User: The target is a response regulator receiver protein from Oxalobacteraceae: MDEPAILVVDDSVDDIETVHVAASRAGVTLPIISVLDADAALRRLDGAAAGTFAFMLLDFNLPGVDGLTFLRQVRQHPVHARLPVVVLTASVNPRDRAAFLAAGADAFHVKTVRLEECLATLTAIFKHWPAPVAAS
The starting binder is a 67-residue minibinder: SAFIEFLLQFPPEEAQRIIDLVSLELAKQARKYAEEKGVDLEELRKALQIMYIATAETLEEERRERQ

A model of the two together, with the target as the first chain:
Amino acid sequence: MDEPAILVVDDSVDDIETVHVAASRAGVTLPIISVLDADAALRRLDGAAAGTFAFMLLDFNLPGVDGLTFLRQVRQHPVHARLPVVVLTASVNPRDRAAFLAAGADAFHVKTVRLEECLATLTAIFKHWPAPVAAS
Amino acid sequence: SAFIEFLLQFPPEEAQRIIDLVSLELAKQARKYAEEKGVDLEELRKALQIMYIATAETLEEERRERQ
């Protein structure tokens, strides 16, 4: 398997299905690997070689380990420290945005309650981030 | 197809909303079906993605041809 996967960290199964629809809308056919919490995400990263993931889509509101602590763990990961991390969260608090960007998030987007807006945001994310280097 | 003919009756923004709503509901039902019957969810998701892309491309092509 030579194509990278997209790692989705989100505890909502309905939000994960929305992610799949957005990938379809963006024309992204890369595998999507979904995990429901930070521990599962770390197990996937620990078991994966560099280049296994194109980017991570991270929901801030995870059960257990808070998302900022998790992002710092990713940035200290011996293999995946440079993995692009795009945060998508319901938080409109500007301090959250600043904290995640300072901790090394590559982008921060607010997840809205309107499906049309949520799909548009996710579609734009998918059109920008998973440009596979192996396309050449 | 009958679905494409139906979608052509709507402005592009409304047709897109219908596609997205139908696709999301299909994705939710496919997940439930896979859990109940033990069918490979990843294969079902790939099939749904193929259908989405084909629908969107066919609709765009039909609109272009009718201009």
Where does it sit?

Reply: Its second and third helices lie against the target's helical stretch from V13 to R25, the loop from G27 to T29, and nearby L115, E116 and L119. The site mixes hydrophobic side chains, such as V21, with charged ones, such as D14, E17 and R25. All structures and binding effects here are computed, and however plausible, none is measured.

User: Mutations always refer to the binder, and the parent is the best design so far. The first round is Q9K+K46R+Q49R. Q9 and K46 have no steady contact, while Q49 rests on target S24 and T29 and hydrogen-bonds to the V28 backbone. Is this predicted to help or hurt?

Reply: It hurts badly, and no reliable bound structure emerges. Q49R is the natural suspect, since it alone alters an existing contact, but the mutations aren't tested separately.

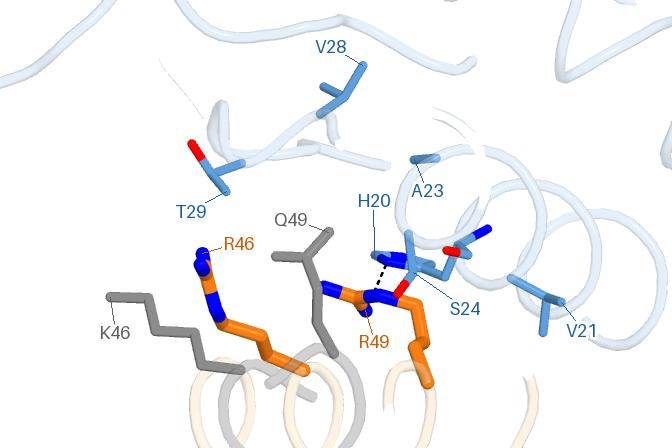
Q49R and K46R near target S24, V28 and T29, with old side chains gray, new ones orange and target residues blue. Only one of the repeated predictions is pictured each time, with dashes for its possible hydrogen bonds; a bond that most other predictions lack is treated as absent in the text.

User: Next is L24Q+I53L. L24 packs against target E17, V21 and L115, and I53 grazes S24. Does predicted binding go up, down or stay flat?

Reply: Far down, with no trustworthy placement. Glutamine probably suits the hydrophobic surface of V21 and L115 poorly, though I53L may contribute.

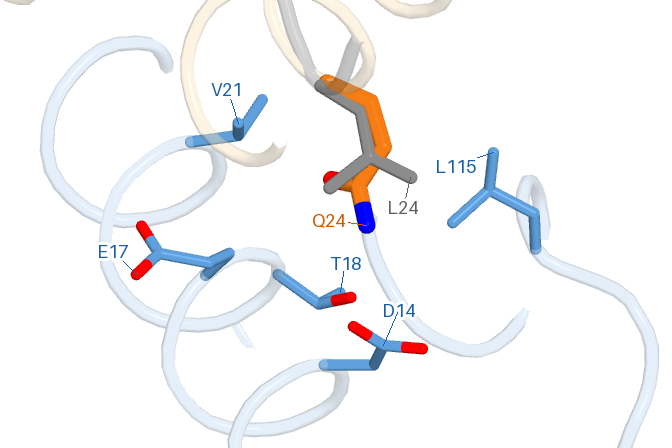
L24Q, overlaid on the parent's pose, with target E17, V21 and L115.

User: In Q16E+K46R+I50K, Q16 just brushes target R25, and the other two lack steady contacts. Does this give better predicted affinity than the parent?

Reply: No, much poorer, and the binding mode is uncertain. The contacts don't explain it, as these positions hardly meet the target.

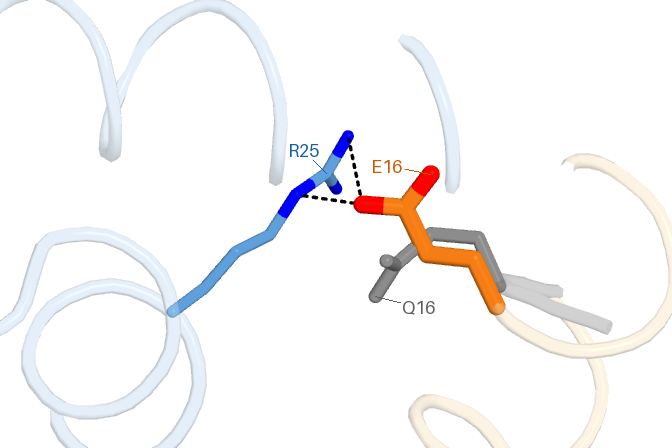
Q16E beside target R25.

User: Take R45M+Y52I. R45 forms a salt bridge with target E17 and leans on H20, while Y52 lies against S24 and R25. Is the change computed to be neutral?

Reply: No, it's strongly detrimental, leaving no convincing complex. Methionine cannot make the salt bridge and isoleucine lacks tyrosine's broad ring, so either loss could matter.

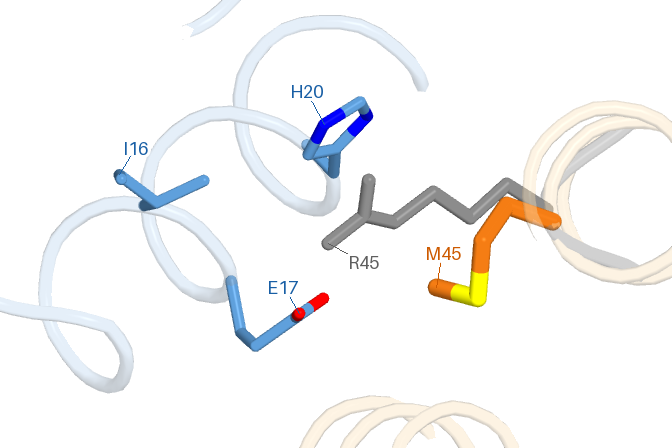
R45M, overlaid on the parent's pose, near target E17 and H20.

User: What about A27Y+K28R+Q49N? A27 touches target E17, K28 touches D14 and E17, and Q49 meets S24, T29 and the V28 backbone. Is it a predicted improvement or regression?

Reply: An improvement, and it becomes the parent. Y27 covers target E17, H20 and V21 and hydrogen-bonds to S24. R28 makes a salt bridge with E17. N49 keeps the V28 backbone bond and adds one to S24. Elsewhere, binder D20 gains contact with V21 and I53 with G27, while R17 loses its packing on E116 and R45 its bridge to E17. Fuller packing and added hydrogen bonds plausibly outweigh those losses, but no single mutation can take the credit.

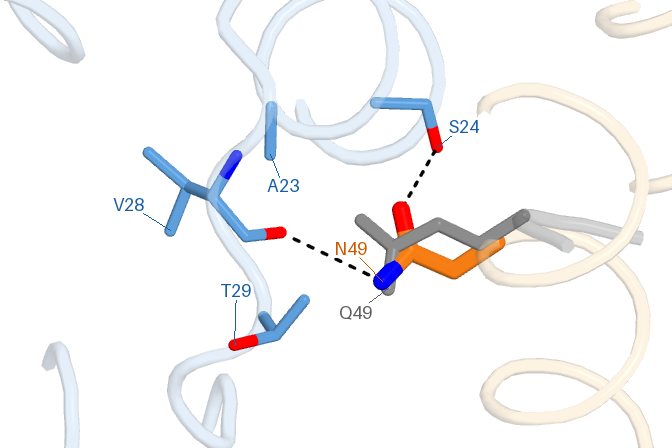
Q49N with target S24, V28 and T29.

User: On that parent comes R45Y+N49R. R45 now rests only on target H20, and N49 bonds to S24 and the V28 backbone. Should we expect it to help or hurt?

Reply: It's predicted to hurt a great deal. Y45 still meets H20. R49 reaches target A23 and I32 and hydrogen-bonds to H20 and the V28 and L30 backbones, but the S24 bond goes, as does binder S23's packing on V21. Those losses may matter, and a longer reach evidently doesn't guarantee a better fit.

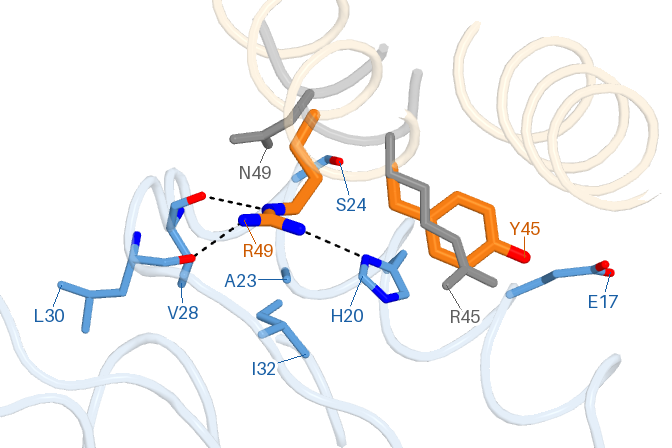
N49R and R45Y among target H20, S24, V28, L30 and I32.

User: R45Y+K46R+N49R makes the same replacements at the H20 and S24 contacts, and also changes K46, which has no steady partner. Is modelled binding up, down or flat against the parent?

Reply: Far down again. R46 forms a salt bridge with target E3, bonds to the T29 backbone and touches P31, while binder E42 picks up target I33 and R44. Y45 and R49 sit much as before. Adding K46R doesn't rescue the pair, perhaps because peripheral contacts cannot repair the fit around S24.

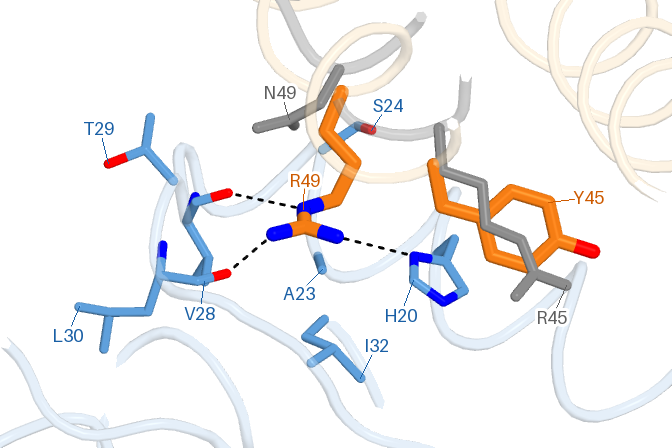
N49R and R45Y near target H20, A23, S24, V28 and L30.

User: Now S23M+R31A+Y52R. Binder S23 touches target V21, R31 packs against V13 and pairs with E17, and Y52 covers S24 and R25. Is predicted affinity better than the parent's?

Reply: No, far poorer, without a dependable pose. Alanine removes a salt bridge, and R52 would put positive charge beside target R25. Either could be responsible, as could the larger residue at 23.

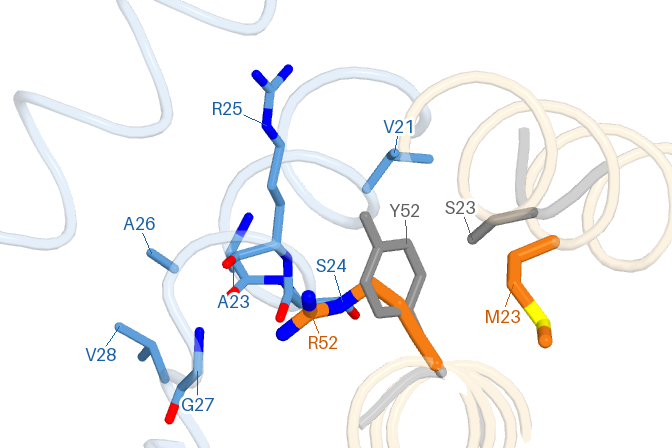
Y52R and S23M, overlaid on the parent's pose, near target V21, S24 and R25.

User: In R28H+R45Y+Y52N, R28 pairs with target E17, R45 touches H20, and Y52 lies on S24 and R25. Is that neutral in the prediction?

Reply: No, it's very detrimental. H28 trades the salt bridge for a hydrogen bond to E17, Y45 stays on H20, and N52 keeps S24 but loses R25. Binder D20 also slips off V21. Weaker charge pairing and thinner packing are likely reasons.

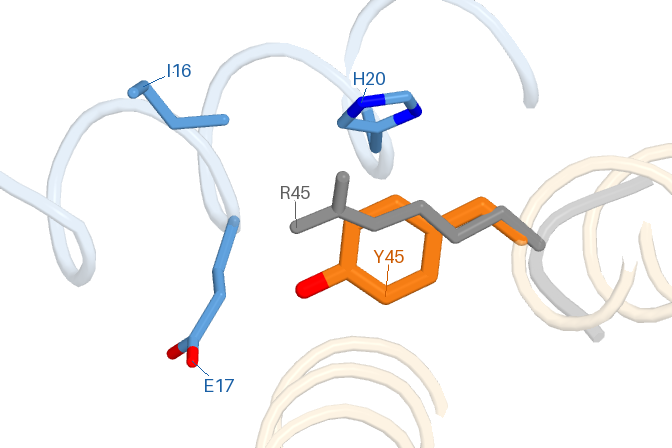
R45Y with target I16, E17 and H20.

User: Consider D20S+N49Q+Y52F. D20 forms a salt bridge with target R25 and touches V21 and L119. N49 bonds to S24 and V28, and Y52 rests on S24 and R25. Is this an expected improvement or regression?

Reply: A large predicted regression, with no credible docking. N49Q restores the starting residue and Y52F removes only a hydroxyl, so losing D20's charge is a reasonable suspect, though it isn't isolated.

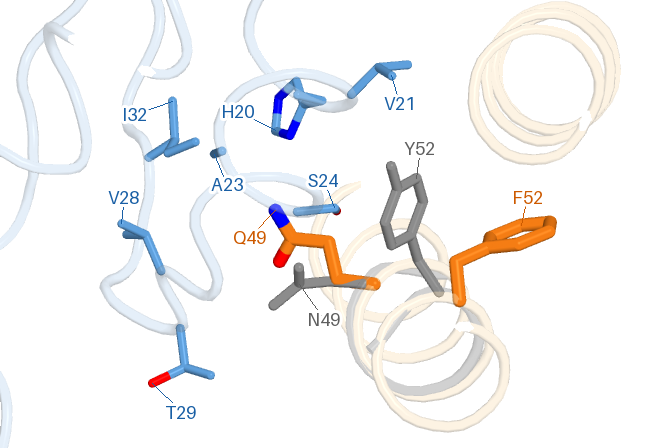
N49Q and Y52F, overlaid on the parent's pose, near target V21, S24 and V28.

User: Then L21I+R31F+N49D. L21 skims target L115, R31 meets V13 and E17, and N49 bonds to S24 and the V28 backbone. Does it help or hurt in the model?

Reply: It hurts severely, and the binder finds no reliable position. Phenylalanine cannot pair with E17. Aspartate is about asparagine's size but lacks its hydrogen-bond donor, which a backbone carbonyl may need.

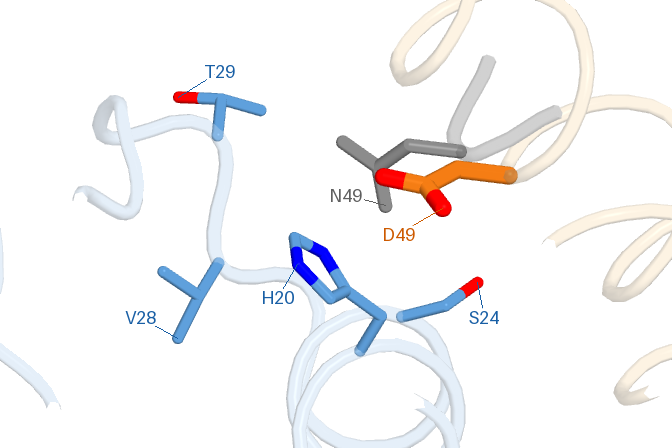
N49D near target S24, V28 and T29.

User: L24I+N49F+Y52W changes the leucine on target E17, V21 and L115, the asparagine bonded to S24 and V28, and the tyrosine on S24 and R25. Up, down or flat for predicted binding?

Reply: Sharply down, with no well-defined complex. F49 cannot make the side-chain hydrogen bonds, and isoleucine's branching or tryptophan's bulk may also fit poorly.

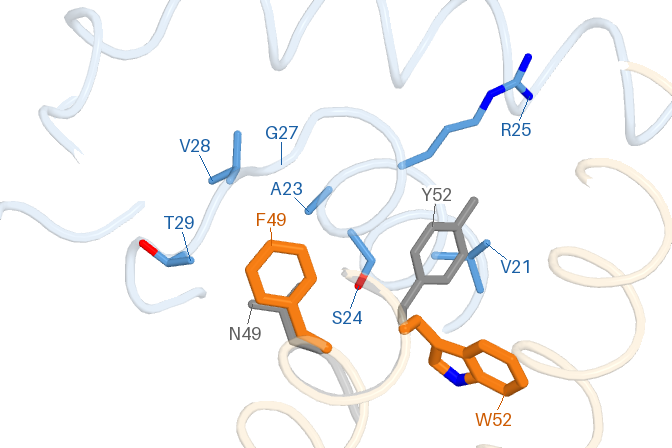
N49F and Y52W, overlaid on the parent's pose, near target S24, R25 and V28.

User: Next is Y27L+K46R. Y27 lies across target E17, H20 and V21 and bonds to S24, while K46 has no steady contact. Does predicted affinity beat the parent's?

Reply: Yes, it's better, and both mutations carry forward. L27 keeps E17 and H20 but gives up V21 and the S24 bond. R46 has no steady partner, and binder S23 loses its packing on V21. The contacts don't explain the gain. Leucine's preference for helices might contribute, and tyrosine's hydrogen bond appears dispensable.

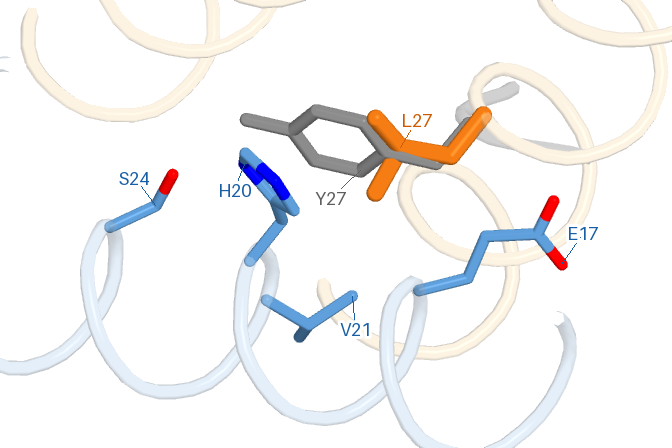
Y27L with target E17, H20, V21 and S24.

User: The new parent gets Q16M+R31Q. Q16 grazes target R25, and R31 packs against V13 while pairing with both D14 and E17. Is this computed to be neutral?

Reply: No, it's highly detrimental, and no confident placement remains. Q16 contributes little contact, so the likelier cause is removing R31's positive charge from that acidic patch.

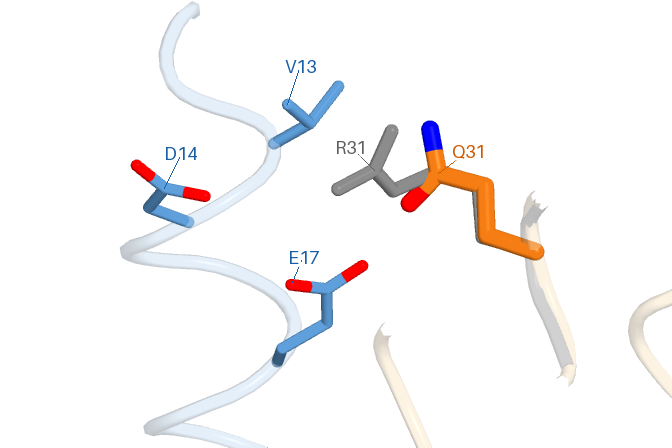
R31Q, overlaid on the parent's pose, with target V13, D14 and E17.

User: In L21M+S23W+I53T, L21 and S23 only brush target L115 and V21 respectively, while I53 sits against G27. Predicted improvement or regression?

Reply: A regression, though milder than the other setbacks. M21 packs against L115, binder Q16 gains R25 and L24 gains T18. However, W23 still hardly reaches V21, and T53 has no steady contact. Losing the cover over G27 may outweigh the gains.

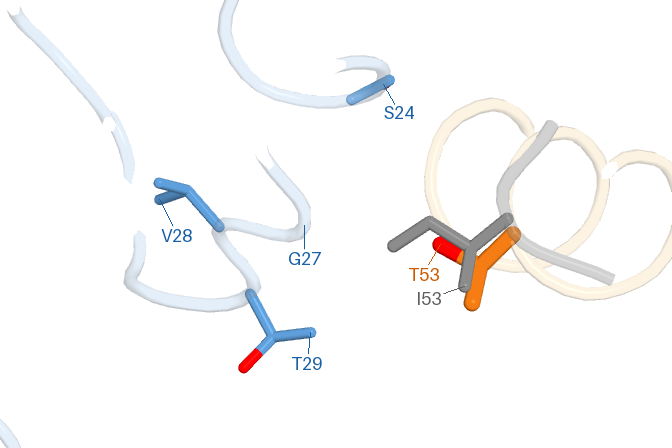
I53T near target G27, V28 and T29.

User: What of R17N+D20E+L27H? Binder R17 skims target E116, D20 meets V21, L119 and R25, and L27 rests on E17 and H20. Is it predicted to help or hurt?

Reply: It hurts greatly, with no dependable bound arrangement. Glutamate keeps the charge but may be too long at 20, and histidine may pack less well than leucine. Their effects can't be separated from R17N.

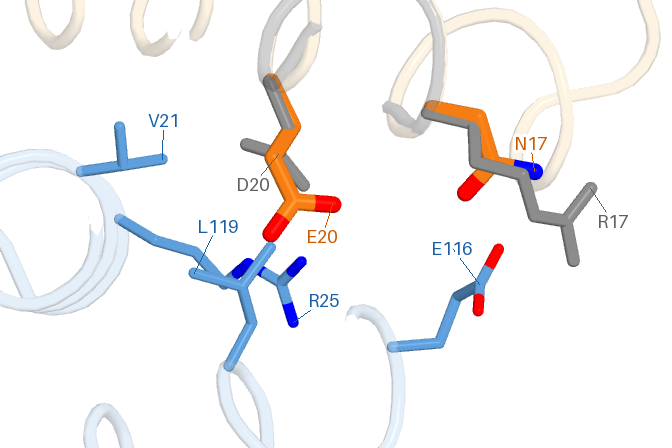
D20E and R17N, overlaid on the parent's pose, near target V21, R25, E116 and L119.

User: S23L+R31N replaces the serine grazing target V21 and the arginine on V13, D14 and E17. Does computed binding go up, down or stay flat?

Reply: Far down, and the pose is again uncertain. Asparagine is short and uncharged, so it probably cannot stand in for R31, although S23L may share the blame.

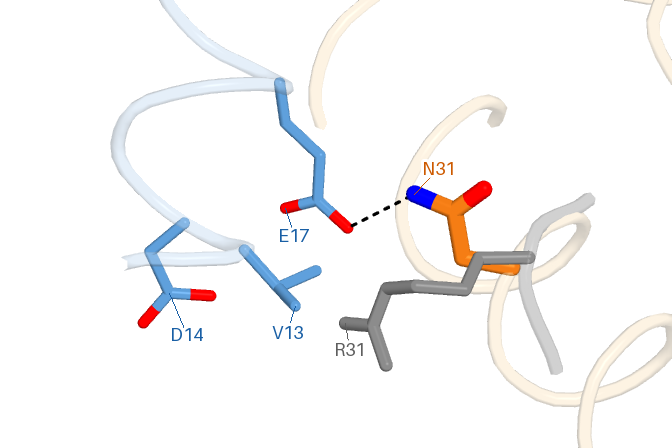
R31N with target V13, D14 and E17.

User: Now D20S+R28A. D20 pairs with target R25 and touches V21 and L119, while R28 in this parent only brushes E17. Is predicted affinity any better?

Reply: No, much poorer, with no reliable complex. Both variants carrying D20S fare badly, which points to the R25 salt bridge, though R28A also removes positive charge near E17.

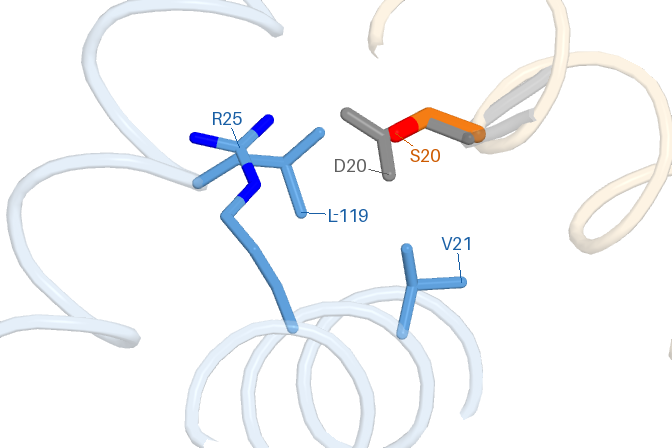
D20S, overlaid on the parent's pose, with target V21, R25 and L119.

User: Which design comes out best, and what does this target want?

Reply: The round 13 design carries A27L+K28R+K46R+Q49N relative to the start. It is predicted to bind far better than the starting binder, with a confidently modelled interface.

Its sequence is: SAFIEFLLQFPPEEAQRIIDLVSLELLRQARKYAEEKGVDLEELRRALNIMYIATAETLEEERRERQ

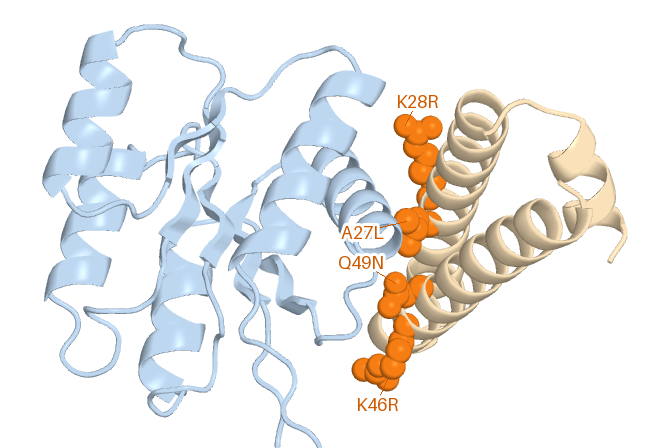
The final complex, with the target pale blue, the binder pale orange and side chains that differ from the start as orange spheres.

On the binder's second helix, the predictions favor complementary charges flanking hydrophobic packing. D20 supplies a short acid for target R25, and R31 a long, positive side chain for D14 and E17. Between them, L24 covers V21 and L115, and L27 rests on E17 and H20.

On the third helix, they favor a compact amide at 49, with asparagine bonding to target S24 and the V28 backbone. They also favor arginine at 45 against H20, tyrosine at 52 over S24 and R25, and isoleucine at 53 against G27.

They disfavor removing the charge at 20 or 31, making 24 polar, putting bulky or charged residues at 49, and replacing Y52. Added contacts at the edges don't reliably help. Since every round combines mutations, these preferences are inferences, best supported where a pattern recurs, as at 31, 49 and 52.